User: What surface does this minibinder cover on its target, a bacterial amidohydrolase-related domain-containing protein?

Target: MTIVDTHCHIGLHKYEPVESLTYHMDQSGVDKAVFIQYGGNNENLYMIDSAAEQPGRFQAAMIVAPDEDGARIRYWAELGIVGIRLPAASRATGSDPLAHWRAAADIGLVVSAPSRPSALLSDEFTEVLDTFPDLQIVIEHLAGVGSDAAAPYDEYRSALQLAERPNLTIKLPGFGEICKLPLPFDPIPPLADMALEAFGPDRMMWGSDYPPVSGREGYRNSLSVPLAYFSELNDDERAAIFGGTALKVWKFD

Starting binder, 90 residues: SSEVRRVLENLLEAVEASRRIDDDEFLDDAINAVKEALEGLEEGDAEEALKKVVIMLEWFIALYEDPPFPGMSFEDIEEAIEKIKEYLAQ

The predicted pose of the binder on its target:
Amino acid sequence: MTIVDTHCHIGLHKYEPVESLTYHMDQSGVDKAVFIQYGGNNENLYMIDSAAEQPGRFQAAMIVAPDEDGARIRYWAELGIVGIRLPAASRATGSDPLAHWRAAADIGLVVSAPSRPSALLSDEFTEVLDTFPDLQIVIEHLAGVGSDAAAPYDEYRSALQLAERPNLTIKLPGFGEICKLPLPFDPIPPLADMALEAFGPDRMMWGSDYPPVSGREGYRNSLSVPLAYFSELNDDERAAIFGGTALKVWKFD
Amino acid sequence: SSEVRRVLENLLEAVEASRRIDDDEFLDDAINAVKEALEGLEEGDAEEALKKVVIMLEWFIALYEDPPFPGMSFEDIEEAIEKIKEYLAQ
Repeated sequence: MTIVDTHCHIGLHKYEPVESLTYHMDQSGVDKAVFIQYGGNNENLYMIDSAAEQPGRFQAAMIVAPDEDGARIRYWAELGIVGIRLPAASRATGSDPLAHWRAAADIGLVVSAPSRPSALLSDEFTEVLDTFPDLQIVIEHLAGVGSDAAAPYDEYRSALQLAERPNLTIKLPGFGEICKLPLPFDPIPPLADMALEAFGPDRMMWGSDYPPVSGREGYRNSLSVPLAYFSELNDDERAAIFGGTALKVWKFD
Repeated sequence: SSEVRRVLENLLEAVEASRRIDDDEFLDDAINAVKEALEGLEEGDAEEALKKVVIMLEWFIALYEDPPFPGMSFEDIEEAIEKIKEYLAQ
């Protein structure tokens, strides 16, 4: 199966250069990745240049400032960026509060949405979903629910009902984000199982969150632990979660 | 009111402290928005600038893995948002 890491960061000032990421990918058998721009950076050339050096291996999601408009977003998209990072309840500060969402929909960008359940359940996000029903939106990291959450996970359960909207997918993080550290993880809360039940393997995709994952279970374990956890799924279902869904959504094909 | 002014003044100090050690364009945008809001409170015309401050703070909470401002937790930032929203609602 082709393995795709749908959430990692590179940088020259913050985080690590692309060579550090590719070292970890090669050691763990990860074939492709999506660069996600990190907070505080709306200059996207390093991701563009890094992807161009290894054709077909990388896609990227931009960040733009809240006061920028669709022209800036289109500028980056014409340079090859296929995604944009937008918090679910986010608004632009200009005359069109939906300017970023509208540009993403018009261009056909993939939205990576960092958000907690409360933002996903907000009137602001409902407006986005109703206005742009065909926009591909990827919910980051199980809706930001982590090791502090407790049964019965009411807000998380409510947010997972968004799987009724066919244009939504969800990212599965390394399990250091949902479990108490360090390894071995015991117990593993049922958060990933709940997402799998709601979205299915064809709307779920793994991502490491490199480099921050290096401070948790590390890059290798961010892949190997979820792979082992889902060993009872058939080969096609695992191949979807760890690669196939990402290849379709992020347009690697 | 003096409460929202104090919130903005504390926020400006924290964001400027962060900007002195980070080359982060979002911090520049946040500083400008807070300064505009403080000027607007003096002039009786702060509504748009305060809305921008709320938008910027919500982006910081959503996009940053760790609290971006020294001395302010995410909970402190959320409290600032709530106080600004309460002012805007009256």

Expert: It covers mostly loops, including the target's Gly39 to Asn42, Ile63 to Asp67, and Pro87 to Thr93. The binder meets them with its second and third helices and adjoining loops. All structures and binding effects here are computed, not measured. Each variant is compared with the parent sequence, the best design so far.

User: Binder Phe26, in helix 2, rests against target Gly40, Asn42, Ile63, Ala65 and Pro66. Predict which way phenylalanine 26 to leucine shifts affinity.

Expert: Downward; predicted affinity drops. Leucine keeps only target Pro66, probably giving up the ring's packing with nothing to offer in exchange.

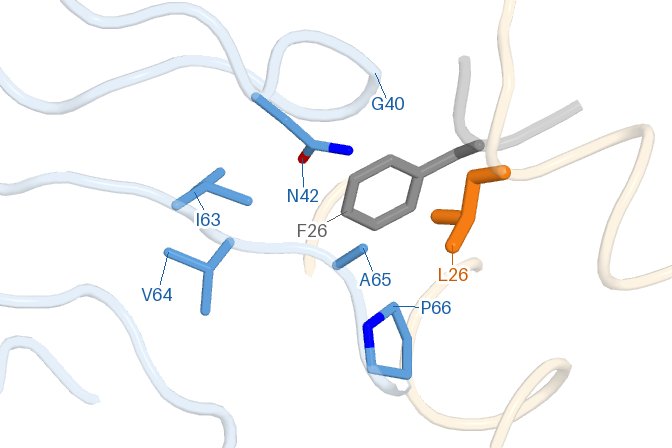
Phenylalanine 26 (gray) to leucine (orange), with target residues including Gly40, Asn42 and Pro66 in blue. In every panel, a dashed line is a polar contact in that particular model; the text goes by what most predictions agree on, which may be fewer bonds.

User: Binder Asp24, in a loop, touches target Gly40. Evaluate aspartate 24 to leucine: better binder, worse binder, or equivalent?

Expert: A worse binder, by prediction. Leucine finds no lasting partner, binder Trp59 leaves target Pro87, and binder Tyr64 loses its hydrogen bond to the target's Gly40 backbone. Aspartate may help position the surrounding interface.

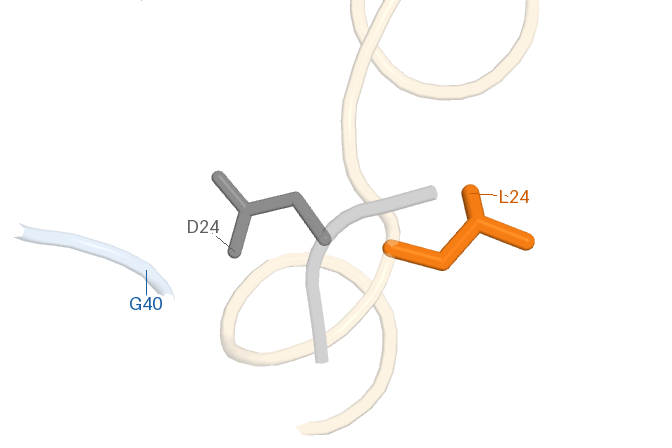
Aspartate 24 to leucine, with target Gly40.

User: Binder Trp59, in helix 3, lies against target Pro66, Pro87, Ser90 and His100. Estimate whether tryptophan 59 to valine improves, impairs, or maintains binding.

Expert: It is expected to impair binding. Valine reaches only target Pro66. Contacts appear elsewhere, including a hydrogen bond from binder Glu25 to target Asn42, but apparently cannot replace the large indole ring.

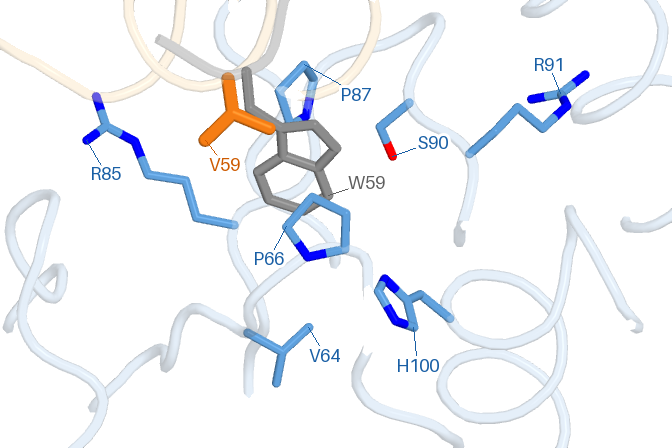
Tryptophan 59 to valine, with target Pro66, Pro87, Ser90 and His100.

User: Binder Ser1 has no lasting contact with the target. Serine 1 to methionine: good idea or bad idea for binding?

Expert: Neither, really. Predicted binding holds about steady. Methionine finds no partner either, as suits a chain end away from the interface, and the parent sequence keeps serine.

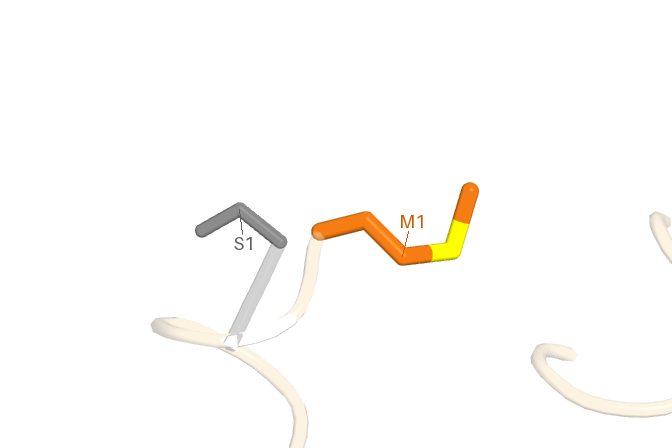
Serine 1 to methionine, with no target residue near enough to draw.

User: Binder Leu63, in helix 3, sits against target Ile63, Arg85 and Pro87. Which way does leucine 63 to glutamine move affinity?

Expert: Neither way; computed affinity is about the same, and leucine stays. Glutamine still touches target Ile63 and Pro87 and hydrogen-bonds to the Arg85 backbone. Binder Trp59 trades target Pro87, Ser90 and His100 for a hydrogen bond to the target's Val64 backbone. Gains and losses may cancel.

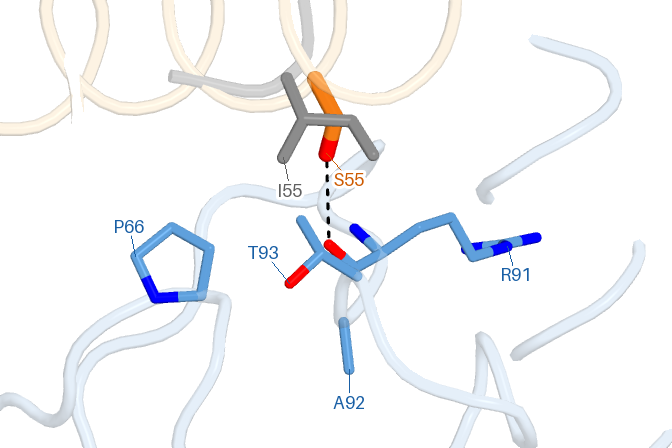
Isoleucine 55 to serine, with target Pro66, Arg91 and Thr93.

User: That change belongs earlier in the order, just before the glutamine variant, on the same parent sequence. Binder Ile55, in helix 3, touches target Thr93. Is isoleucine 55 to serine better, worse, or equivalent?

Expert: Worse, by prediction. Serine only grazes target Arg91, binder Met56 loses target Pro66, and binder Trp59 loses target Ser90 and His100. Isoleucine's nonpolar bulk probably helps seat this helix.

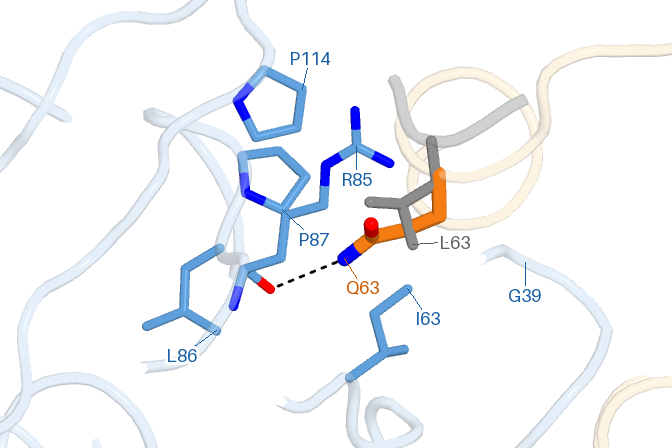
Leucine 63 to glutamine, with target Ile63, Arg85 and Pro87.

User: Binder Trp59 spans target Pro66, Pro87, Ser90 and His100 in the parent sequence. Does tryptophan 59 to isoleucine improve, impair, or maintain binding?

Expert: It impairs predicted binding. Isoleucine holds only target Pro66, and binder Ile55 moves from target Thr93 to Pro66. As with valine, being hydrophobic seems insufficient without the indole's reach or its hydrogen-bond donor.

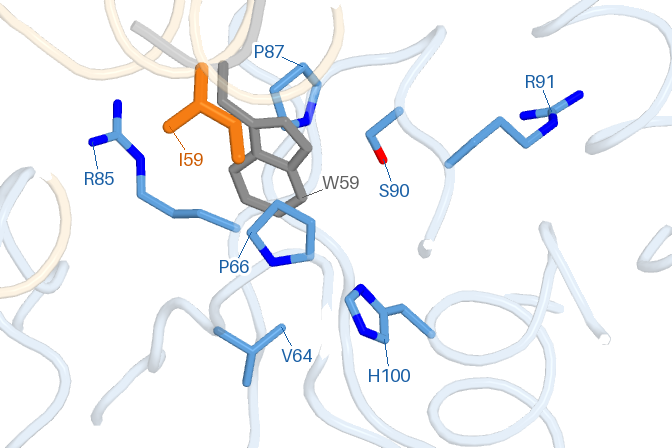
Tryptophan 59 to isoleucine, with target Pro66, Pro87, Ser90 and His100.

User: Binder Met56, in helix 3, leans on target Pro66. Methionine 56 to aspartate: good idea or bad?

Expert: Bad idea in the predictions; binding drops. Aspartate only brushes target Pro66 and Thr93. A short, charged side chain is probably a poor partner for proline's nonpolar ring.

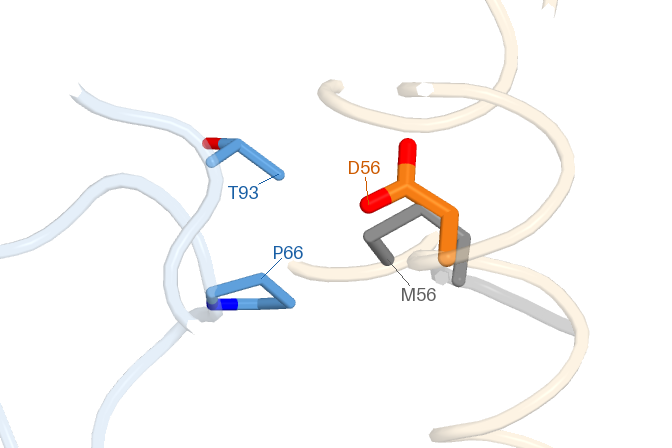
Methionine 56 to aspartate, with target Pro66 and Thr93.

User: Binder Phe26 covers target Gly40, Asn42, Ile63, Ala65 and Pro66. Predict how phenylalanine 26 to asparagine shifts affinity.

Expert: Upward; predicted affinity rises greatly, and this variant becomes the parent sequence. Asparagine exchanges the ring's contacts for a hydrogen bond to target Asn42. Binder Trp59 leaves target Pro87, Ser90 and His100 to lie against Val64 and bond to its backbone, while binder Ile55 gains target Pro66. A small amide seems to suit this polar spot, supplying a bond that leucine cannot make.

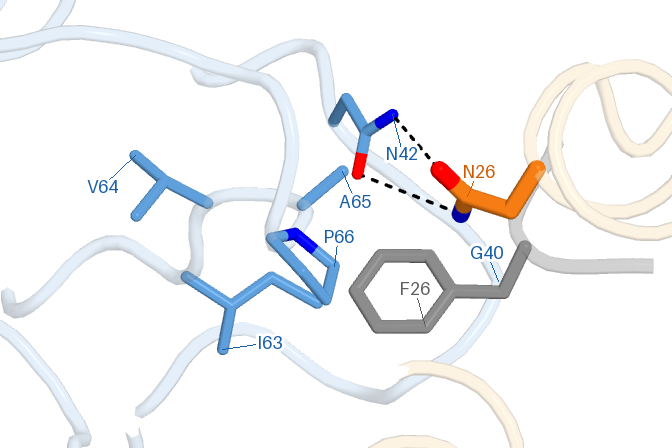
Phenylalanine 26 to asparagine, with target Gly40, Asn42 and Pro66.

User: Binder Ala62, in helix 3, touches target Pro87. Evaluate alanine 62 to leucine: better binder, worse, or equivalent?

Expert: A far worse binder, as modelled. Leucine still touches target Pro87, but binder Trp59 loses its packing against target Val64, and binder Asp66 loses a salt bridge with target Lys14. The added bulk may prop the helix away.

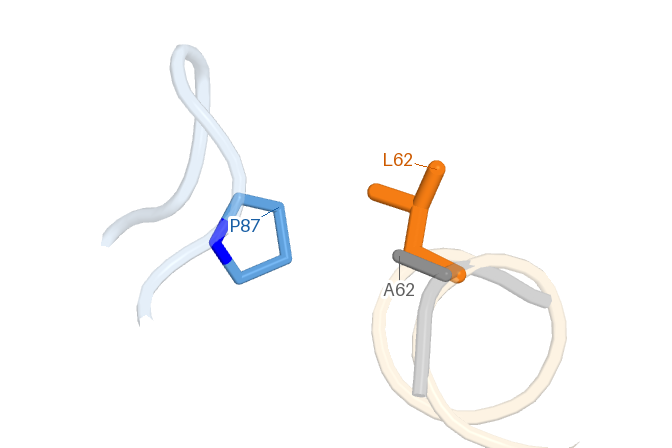
Alanine 62 to leucine, with target Pro87.

User: At that same contact with target Pro87, estimate whether alanine 62 to valine improves, impairs, or maintains binding.

Expert: It is expected to impair binding severely. Valine touches target Pro87 and Pro114, yet the same salt bridge goes, and binder Trp59 loses both its packing and its hydrogen bond with target Val64. There appears to be room for only a small side chain.

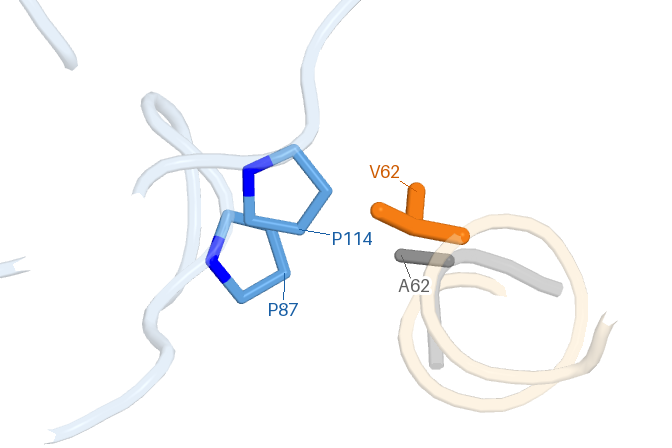
Alanine 62 to valine, with target Pro87 and Pro114.

User: Binder Tyr64, in a loop, lies over target Gly39 and Gly40 and hydrogen-bonds to the Gly40 backbone. Tyrosine 64 to histidine: good idea or bad?

Expert: Bad idea by prediction; binding drops sharply. Histidine makes no lasting contact, the binder shifts on the target, and binder Trp59 loses its bond to target Val64. Glycines leave backbone exposed, and tyrosine's ring and hydroxyl probably anchor there in a way the shorter histidine cannot.

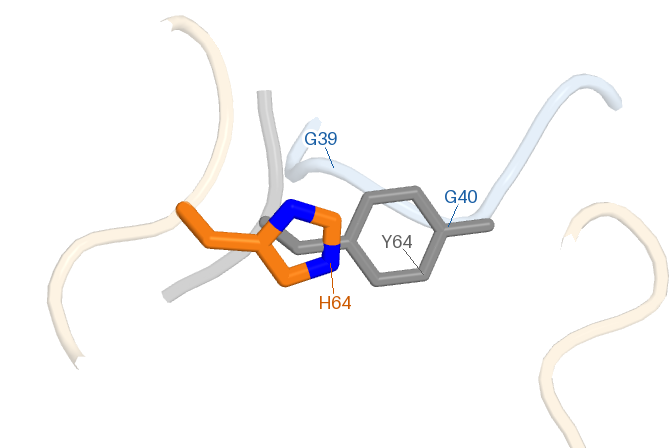
Tyrosine 64 to histidine, with target Gly39 and Gly40.

User: Binder Asp29, in helix 2, sits near target Asp67, which shares its charge. Which way does aspartate 29 to arginine move affinity?

Expert: Upward; computed affinity rises, and this variant becomes the parent sequence. Arginine lies against target Ala65, Asp67 and Glu68 and forms salt bridges with both acids. Replacing repulsion with attraction likely outweighs a lost backbone hydrogen bond between binder Leu63 and target Gly39.

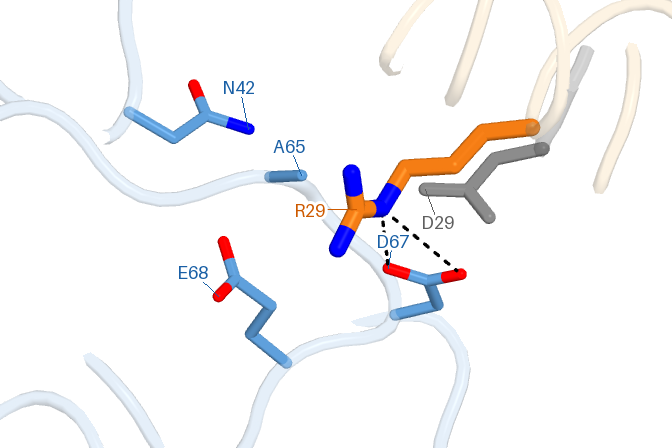
Aspartate 29 to arginine, with target Ala65, Asp67 and Glu68.

User: Binder Lys52, in helix 3, touches target Thr93. Evaluate lysine 52 to asparagine: better, worse, or equivalent?

Expert: About equivalent in predicted binding, so lysine stays. Asparagine also touches target Thr93, suggesting that this contact needs no positive charge.

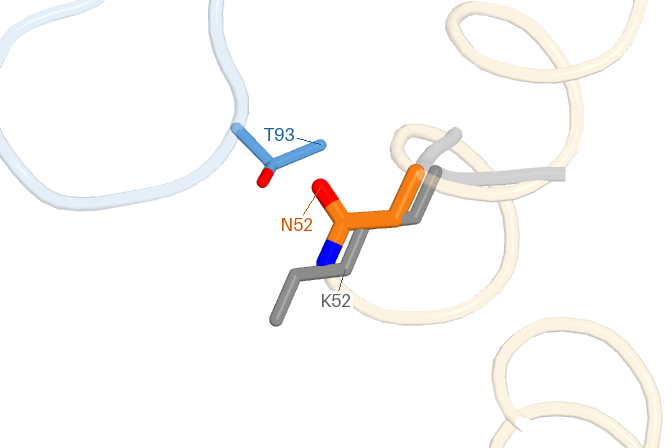
Lysine 52 to asparagine, with target Thr93.

User: Does lysine 52 to serine, at the same contact with target Thr93, improve, impair, or maintain binding?

Expert: It is expected to maintain binding, and the parent sequence is unchanged. Even serine reaches target Thr93, so length seems to matter little here.

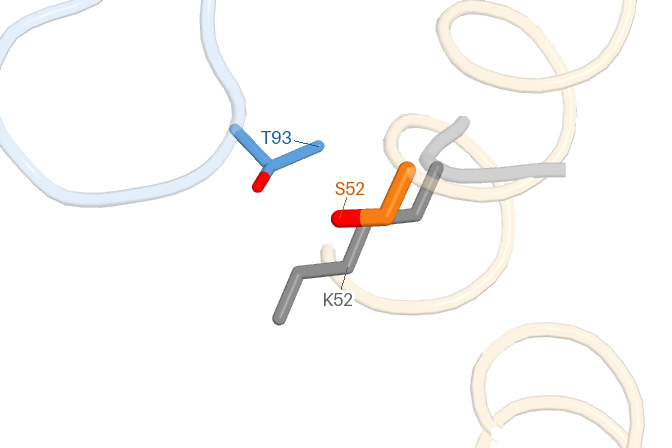
Lysine 52 to serine, with target Thr93.

User: Binder Arg29 touches target Ala65 and pairs with Asp67 and Glu68. Arginine 29 to lysine: good idea or bad?

Expert: Neither, really. Modelled binding holds about steady, and arginine stays. Lysine packs less against target Glu68 but keeps both salt bridges, which points to positive charge as the useful feature.

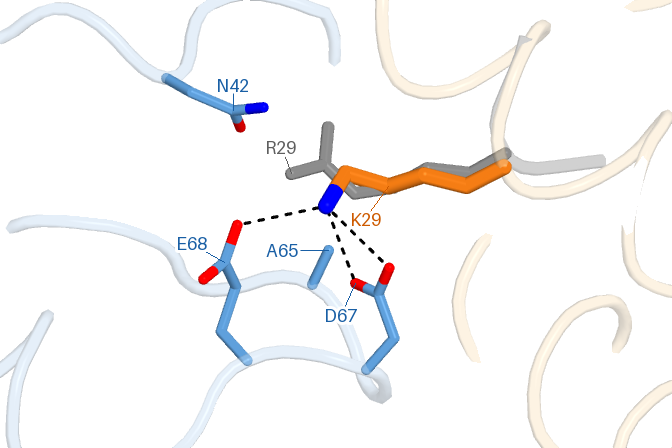
Arginine 29 to lysine, with target Ala65, Asp67 and Glu68.

User: Binder Ile55 now rests against target Pro66 and Thr93. Predict how isoleucine 55 to tyrosine shifts affinity.

Expert: Downward; predicted affinity drops. Tyrosine touches target Arg91 and Thr93 but gives up Pro66. Binder Glu25 loses its hydrogen bond to target Asn42, and binder Arg29 its packing against target Glu68. Taken with serine, this suggests that a medium-sized nonpolar side chain fits best.

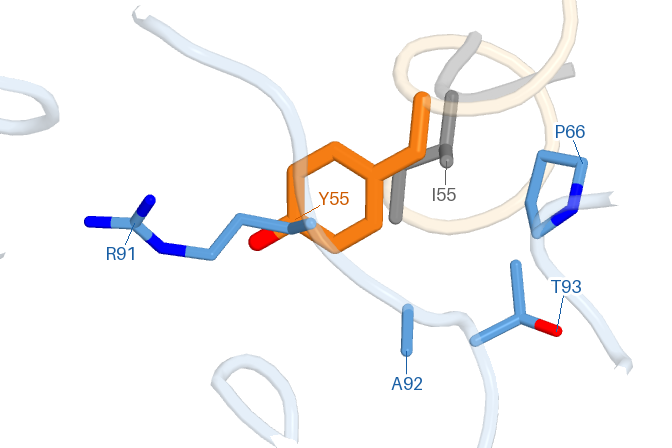
Isoleucine 55 to tyrosine, with target Pro66, Arg91 and Thr93.

User: Which design is best overall?

Expert: The variant combining phenylalanine 26 to asparagine with aspartate 29 to arginine. It is predicted to bind far better than the start, and its interface is modelled with confidence.

Its sequence: SSEVRRVLENLLEAVEASRRIDDDENLDRAINAVKEALEGLEEGDAEEALKKVVIMLEWFIALYEDPPFPGMSFEDIEEAIEKIKEYLAQ

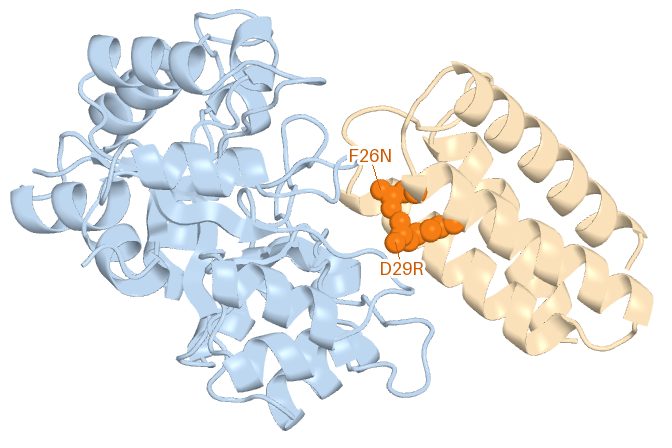
The final complex, with the target pale blue, the binder pale orange, and the changed side chains, Asn26 and Arg29, as orange spheres.

User: What does this target want from a binder?

Expert: The predictions favor two aromatic anchors: binder Trp59, lying along target Val64, Ala65 and Pro66, and binder Tyr64, over target Gly39 and Gly40. Each also hydrogen-bonds to target backbone. On helix 2, they favor asparagine at 26, bonding to target Asn42, and arginine or lysine at 29, facing target Asp67 and Glu68.

Around these, they favor nonpolar binder Ile55 and Met56 against target Pro66, a small alanine at 62 against target Pro87, and aspartate over leucine at 24. Binder positions 1 and 52 tolerate the changes tried, and 63 accepts leucine or glutamine.

They disfavor shrinking either anchor, adding bulk at 62, placing an acid at 29 or 56, and using serine or tyrosine at 55. Touching more of the target does not by itself improve predicted binding: asparagine at 26 touches less than phenylalanine and fares far better, while valine at 62 touches more than alanine and fares far worse.